Side-chain swaps in an antibody against an HMA domain-containing protein

The target is an HMA domain-containing protein from Flavobacteriaceae: MLPPFRSEIRNSPSQQTIKIYLSDESLDANIKSHLEHFTEIESIEITDTIEQNRADENLTIILKDSVDINRMKASIDSSLWWYFERDMADD

The starting antibody Fv, with heavy (HC) and light (LC) chains each numbered sequentially: VH: EVQLQQPGPVLVKPGASVRMSCKASGYTFTHGIINWVKQSHGKSLEWIGIIYPGDGDTKYNQKFKGKATLTVDTSSSTAYMELNSLTSEDSAVYYCTRRDLHSADADELDYWGQGTSVTVSS VL: DVVLTQTPLSLPVNIGDQASISCKSTKSYSPWREPYFLDWYLQKPGQSPQLLIYLASFRASGVPDRFSGSGSGTDFTLKISRVEAEDLGVYYCFQGPWPLTFGSGTKLEIK

Co-folded model of the target and the binder:
Amino acid sequence: MLPPFRSEIRNSPSQQTIKIYLSDESLDANIKSHLEHFTEIESIEITDTIEQNRADENLTIILKDSVDINRMKASIDSSLWWYFERDMADD
Amino acid sequence: EVQLQQPGPVLVKPGASVRMSCKASGYTFTHGIINWVKQSHGKSLEWIGIIYPGDGDTKYNQKFKGKATLTVDTSSSTAYMELNSLTSEDSAVYYCTRRDLHSADADELDYWGQGTSVTVSS
Amino acid sequence: DVVLTQTPLSLPVNIGDQASISCKSTKSYSPWREPYFLDWYLQKPGQSPQLLIYLASFRASGVPDRFSGSGSGTDFTLKISRVEAEDLGVYYCFQGPWPLTFGSGTKLEIK
Repeated sequence: MLPPFRSEIRNSPSQQTIKIYLSDESLDANIKSHLEHFTEIESIEITDTIEQNRADENLTIILKDSVDINRMKASIDSSLWWYFERDMADD
Repeated sequence: EVQLQQPGPVLVKPGASVRMSCKASGYTFTHGIINWVKQSHGKSLEWIGIIYPGDGDTKYNQKFKGKATLTVDTSSSTAYMELNSLTSEDSAVYYCTRRDLHSADADELDYWGQGTSVTVSS
Repeated sequence: DVVLTQTPLSLPVNIGDQASISCKSTKSYSPWREPYFLDWYLQKPGQSPQLLIYLASFRASGVPDRFSGSGSGTDFTLKISRVEAEDLGVYYCFQGPWPLTFGSGTKLEIK
């Protein structure tokens, strides 16, 4: 069974970003709305899979300069696990 | 500052029900989840259940299904837990706690109420 | 059902000693299931629990760097490099998001 999401740090000299890959691409807007409350995030962009060589990427998270990228990845991943596991049965 | 205010000690009779409050302030009530935790005297912590204040959805520890009922009143930023059919085994301190799902800031991640002591005596 | 077993249940120390507390879960997460939702709490006498470590290895704000968390899969460890009097109390590990479970507890106390 594939995970409902995965994330990847994409470092560049000028920008800290995290890529989000969703198993269900219909959730792009929902996940963006879920993550927008993080004050450490500058912006969240939904990737157009038809127009780009990033067809397998769903969301690009642009982080503010002052954040610890590893702590942010862990926090975002934890928040996404809360999102996806909320619908799991009480068992 | 974030606060979770819980009422002081209560004394109840076996077989009765008790409803305790957890009044939240200092944050957006619907952005955090509220957990409830039991601690009997001299014993470890037990997770009771969780409520999502935005829509009232709940998940329970199987041990407490049928015993505890969690609700929220978003207009007053208050979470409630009701315990029914009380016995001496329900005598404990009950905490409400809040976890922020949308913060990497460790200062704002986790807050606990001071606890409500419930004593069930015959 | 998930059970978190802490060892030891009681850990007598002298001030200045190194301390190590183990938390073992009956549920293993897949490698792609990171970060591990494994927190450590300290409950000092007469107080509510306070968060020390979250997501297995991140210190909560205000927690001294003598506290460190590590581990993966089913095996997690909290270490205190030099115990101080203010560190005494009961330590709990806590695993989630589903199911949420507290460990059995470890009492850190003076020899």

All structures and outcomes here were computed rather than measured, and real binding may differ.

Carrying HC I50->L, the antibody was predicted to attach less firmly in the first round. Both side chains rested against target W82 from CDR-H2, but with leucine, LC F37 lost touch with W82 and LC R33 lost its salt bridge to target E85. New contacts formed elsewhere, yet moving one branch of the side chain apparently unsettled the fit around W82. The starting sequence remained the working design.

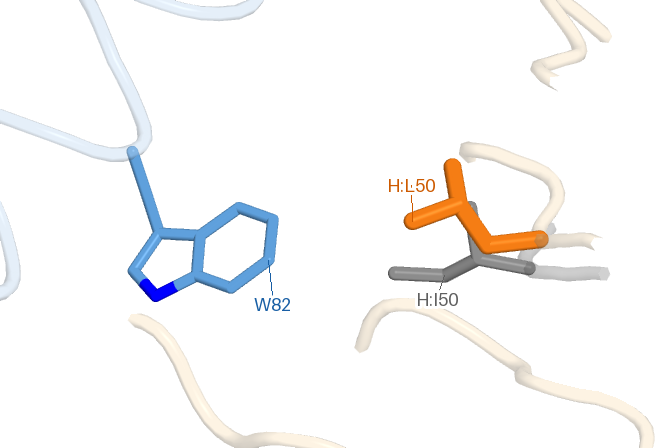
HC I50->L beside target W82, with the old side chain gray, the new one orange and the target blue. Only one of the repeated predictions is pictured each time, with dashes for its possible hydrogen bonds; the description keeps to bonds found in a majority of the models.

With HC I33->Y, LC F58->M and LC P97->D in round two, binding was expected to fall sharply. HC I33 had lain against target W82, LC P97 against W81 and W82, and LC F58 against R71 and A74. The variant could not be placed reliably, so its contacts were unknown. Extra bulk or charge beside the tryptophans was a plausible cause, and the swaps were dropped.

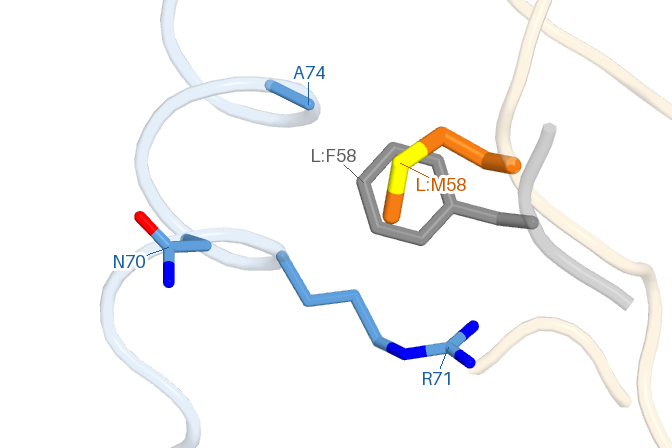
LC F58->M with target N70, R71 and A74.

Round three looked at HC Y52->F, HC S103->T and HC D105->N, and the prediction was stronger binding. Without its hydroxyl, HC F52 kept its contact with target R86 and also reached W82. In CDR-H3, HC T103 hydrogen-bonded to target E40, which serine had only grazed. HC N105 preserved a backbone hydrogen bond to E40 while removing a negative charge near that acid. Any of these could have helped, and all three entered the working design.

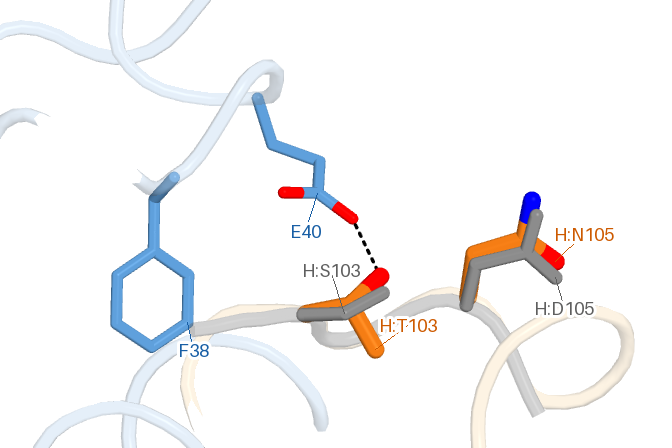
HC S103->T and HC D105->N with target F38 and E40.

Bearing HC I33->A, HC K59->Q and HC L101->W in round four, the antibody was modelled as holding far less firmly. HC A33 no longer reached target W82, while HC Q59 gained hydrogen bonds to target R86 and D90. The bulky HC W101 still met W82 and extended to target H34 and H37, but lost leucine's backbone bond to S79. HC H102 came away from H34, and HC D55 lost its salt bridge to R86. The new contacts seemingly displaced better ones, and nothing was kept.

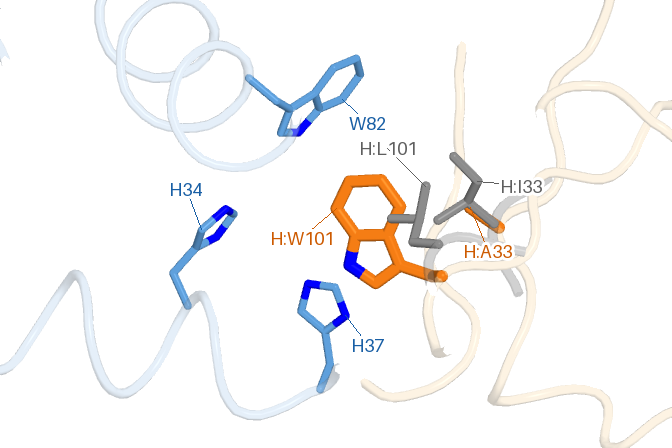
HC L101->W and HC I33->A with target H34, H37 and W82, the old binder overlaid on the new pose.

Once HC L101->V, HC N105->E and LC R59->W were introduced in round five, expected binding fell below the working design's. Valine retained leucine's contacts with target S79 and W82. HC E105, however, replaced the backbone bond to target E40 with a like charge close by, and LC W59 lost a backbone bond to target R71. Repulsion was a likely contributor, and the set was discarded.

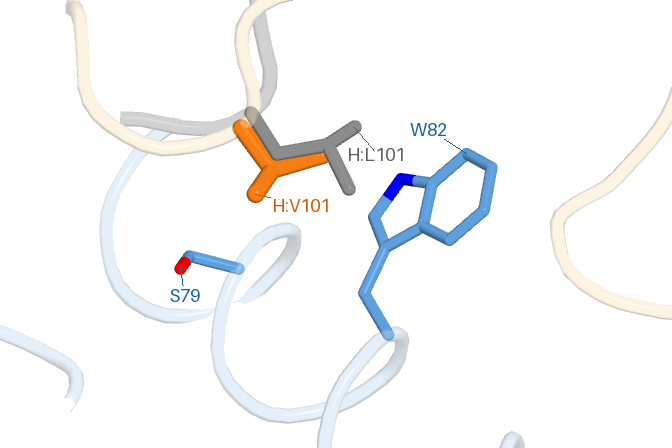
HC L101->V with target S79 and W82.

Round six examined LC W98->F alone, with tighter binding as the prediction. In CDR-L3, tryptophan had touched target W82 and E85. Phenylalanine kept both and added R86 and A89, while LC W32 gained target L2 and LC P35 gained S78. The smaller ring probably settled more closely against the end of this helix. It joined the working design.

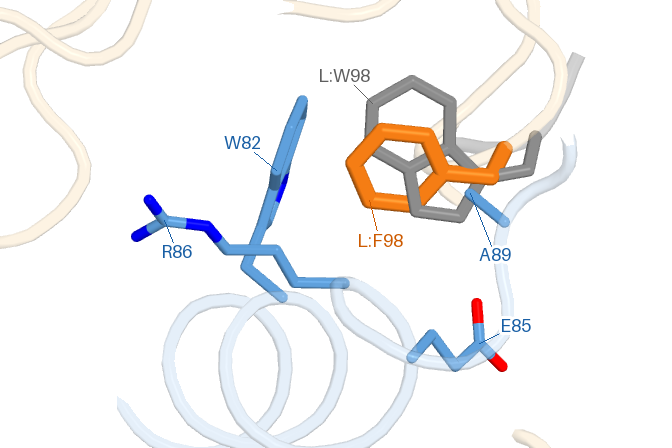
LC W98->F with target W82, E85, R86 and A89.

With HC D57->L, LC E34->F and LC L55->I in round seven, the antibody was predicted to attach about as firmly as before. HC L57 still leaned on target R86 but could form no salt bridge. LC F34 lost the backbone bond to target W81, and LC I55 covered A74 and S78 as leucine had. New contacts from HC K59 and LC Y36 may have offset the losses. The working design stood.

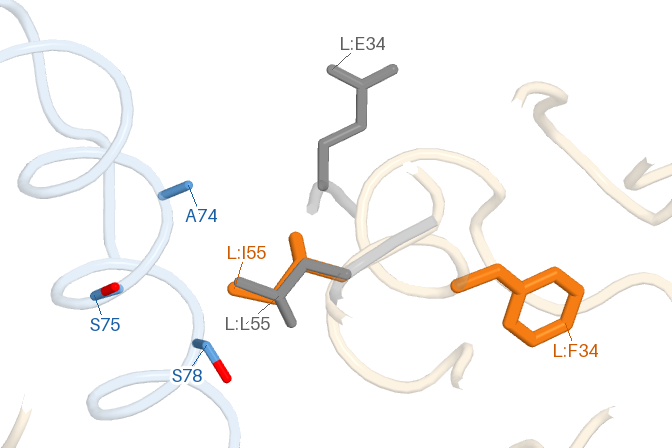
LC L55->I and LC E34->F with target A74, S75 and S78.

After HC F52->H, HC L101->F and LC P35->A in round eight, binding was expected to drop steeply. HC H52 hydrogen-bonded to target R86 but left W82. HC F101 kept leucine's contacts and pressed on target S79. LC A35 lost proline's hold on target A74, D77 and S78, and neighboring LC E34 lost its bond to W81. Removing the rigid proline may have loosened CDR-L1, though no swap could be singled out. None was retained.

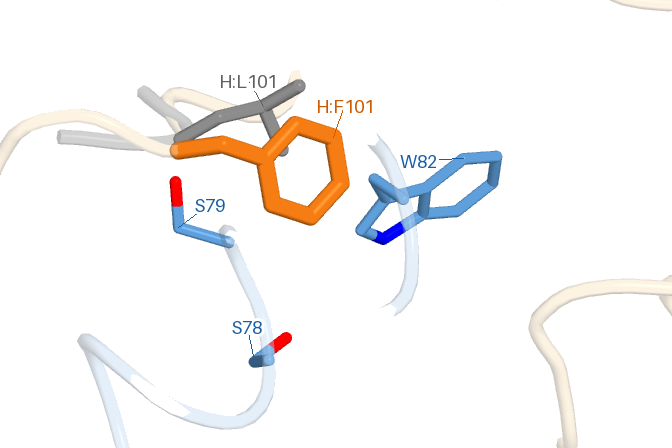
HC L101->F with target S78, S79 and W82.

Round nine brought HC H102->F, LC E34->L and LC R59->E, which were predicted to enhance binding. HC F102 gave up a hydrogen bond to the backbone of target H34 but stayed against H34, H37 and F38, a ring-lined patch that plausibly suited a nonpolar ring. LC L34 kept the backbone bond to target W81. LC E59 made a backbone bond to target R71, which arginine had only brushed, and removed a positive charge near it. The three were carried forward together.

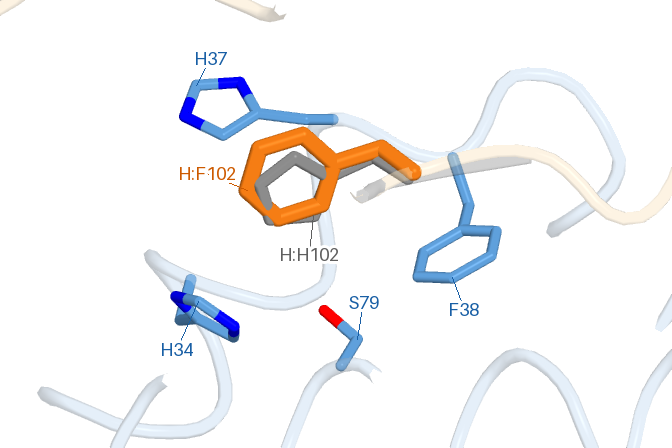
HC H102->F with target H34, H37, F38 and S79.

Carrying HC L109->F, LC L34->R and LC E59->R in round ten, the antibody was modelled as gripping less firmly. HC position 109 made no lasting target contact with either side chain. LC R34 and LC R59 lost the backbone bonds to target W81 and R71, respectively, and LC P35 lifted off A74 and D77. This loosening of the light chain probably mattered, and the swaps were set aside.

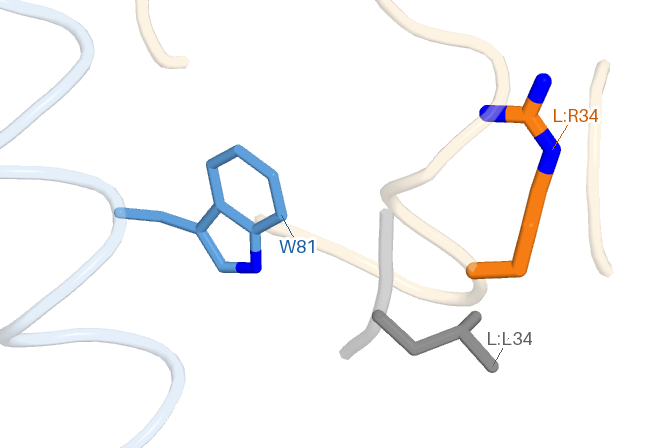
LC L34->R with target W81.

With HC G54->D, LC Y29->F and LC L34->R in round eleven, expected binding decreased. LC position 29 stayed clear of the target. HC D54 made a salt bridge to target R86 where glycine had made no contact, and LC R34 exchanged the backbone bond to W81 for a salt bridge to E85. Added charge pairs did not ensure a better design, and the variant was dropped.

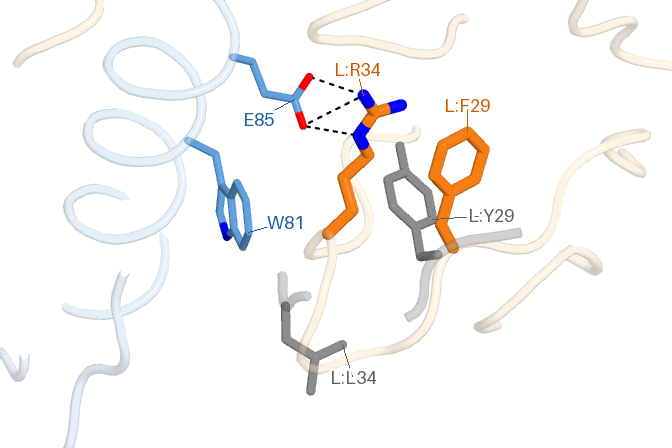
LC L34->R and LC Y29->F with target W81 and E85, the old binder overlaid on the new pose.

Round twelve isolated LC L34->R, and the prediction was reduced binding. Arginine lay against target W81 and paired with E85, but the backbone bond to W81 disappeared. Phenylalanine had also lost that bond in round seven without a net cost, so the charge itself may have been unwelcome, perhaps because LC R33 already served E85. Leucine stayed.

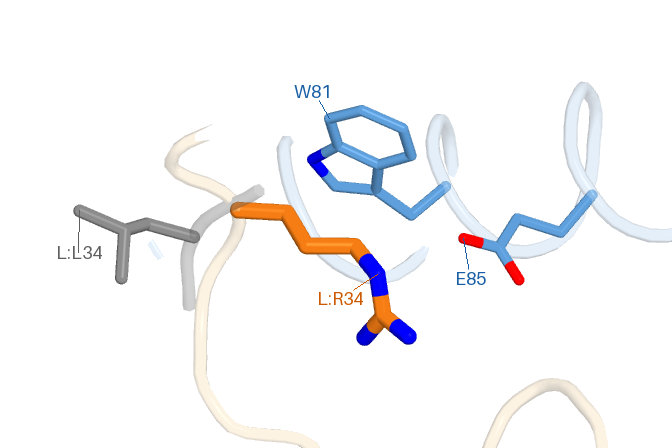
LC L34->R with target W81 and E85.

Given LC P97->S alone in round thirteen, the antibody was predicted to attach more weakly. Proline had sat against target W82 and E85, whereas serine touched W81 instead. LC L34 lost its bond to W81, and LC P35 left target A74 and D77. This CDR-L3 proline may therefore have helped position CDR-L1 as well, and it was kept.

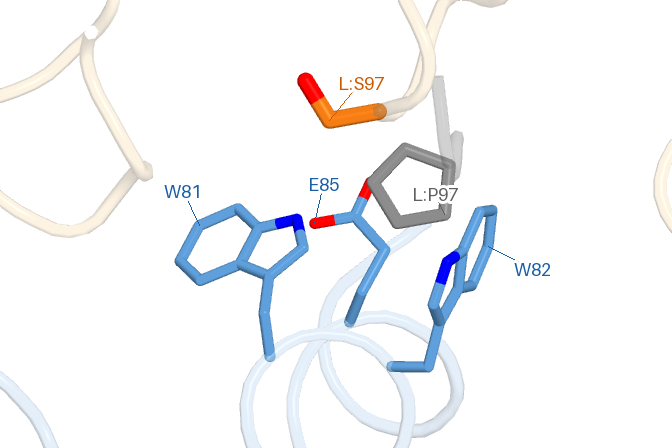
LC P97->S with target W81, W82 and E85.

When HC G54->D, LC F37->P and LC P97->S were combined in round fourteen, binding was expected to stay about level. HC D54 again paired with target R86, and LC P37 gave up phenylalanine's contact with W82. This time LC S97 hydrogen-bonded to target E85. The accompanying swaps apparently offset serine's cost, showing how much a swap could depend on context. The working design was unchanged.

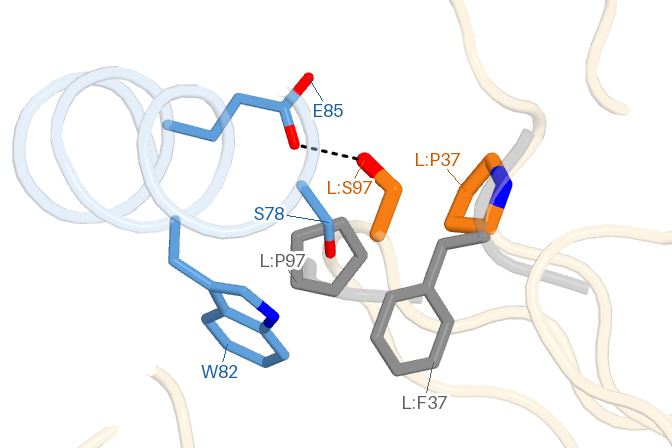
LC P97->S and LC F37->P with target S78, W82 and E85.

Round fifteen tried HC G54->D, LC L34->R and LC E59->R, for a predicted loss of binding. HC D54 bridged to target R86, while LC R59 lost contact with R71. LC R34 traded its backbone bond for side-chain contacts with target W81 and E85, and LC R33 lost both of those partners, suggesting that the adjacent arginines competed. The swaps were not adopted.

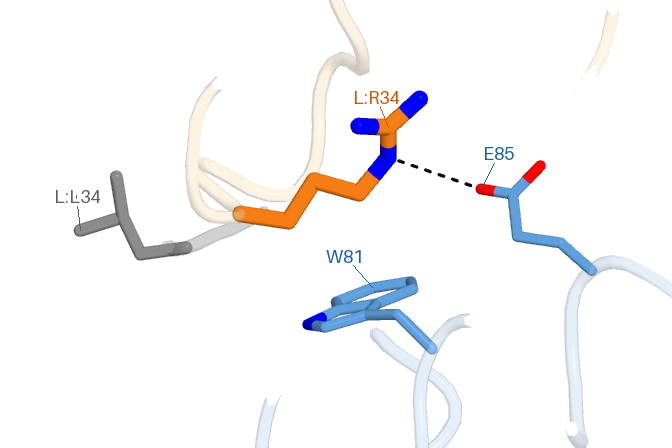
LC L34->R with target W81 and E85.

Bearing HC D55->S, LC R33->E and LC L55->F in round sixteen, the antibody was modelled as binding less firmly. HC S55 lost the salt bridge to target R86. LC E33 still touched target W81 but lost the bridge to E85. LC F55 covered target A74 and S78 like leucine, while LC F98 withdrew from R86 and A89. The broken charge pairs were likely contributors, and nothing was carried forward.

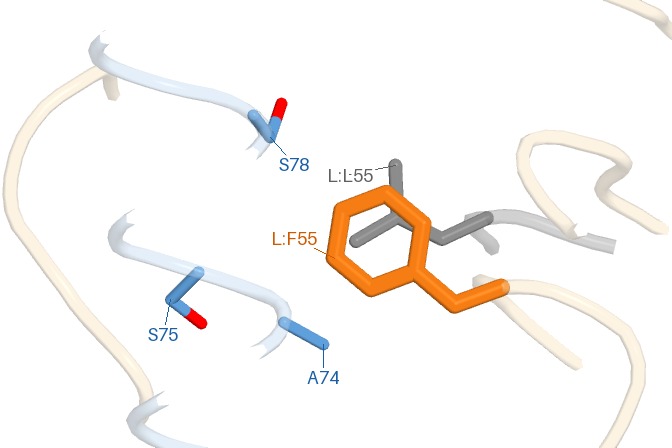
LC L55->F with target A74, S75 and S78.

The best design overall came from round nine and was predicted to bind far better than the start. It carried HC Y52->F, HC H102->F, HC S103->T, HC D105->N, LC E34->L, LC R59->E and LC W98->F.

Its sequence: VH: EVQLQQPGPVLVKPGASVRMSCKASGYTFTHGIINWVKQSHGKSLEWIGIIFPGDGDTKYNQKFKGKATLTVDTSSSTAYMELNSLTSEDSAVYYCTRRDLFTANADELDYWGQGTSVTVSS VL: DVVLTQTPLSLPVNIGDQASISCKSTKSYSPWRLPYFLDWYLQKPGQSPQLLIYLASFEASGVPDRFSGSGSGTDFTLKISRVEAEDLGVYYCFQGPFPLTFGSGTKLEIK

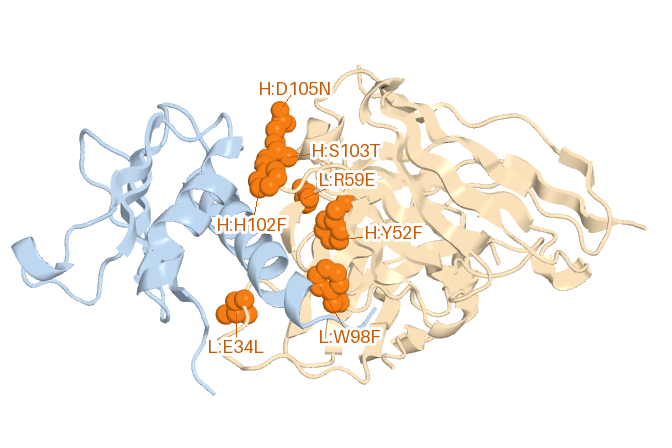
The whole final complex, with the target pale blue, the binder pale orange and side chains that differ from the start as orange spheres.

The predictions favored a close nonpolar fit around target W82, supplied by HC I33, I50, F52 and L101 and by LC F37, P97, F98 and L100. Phenylalanine at LC 98 was the only improvement traced to one swap. Target W81 was met by LC W32, R33 and L34, and target A74 by LC P35, L55 and F58. Around this core, the favored design placed an aromatic HC F102 against target H34, H37 and F38, neutral HC T103 and N105 near target E40, acidic HC D55 and D57 at target R86, and basic LC R33 at target E85.

The predictions argued against arginine at LC 34, leucine at HC 50 and a lone serine swap at LC 97. Less certainly, since these came in groups, they disfavored resizing HC I33 or L101, removing LC P35, placing an acid at HC 105 and restoring arginine at LC 59. Extra salt bridges were no reliable guide to predicted gains, especially when they displaced existing contacts.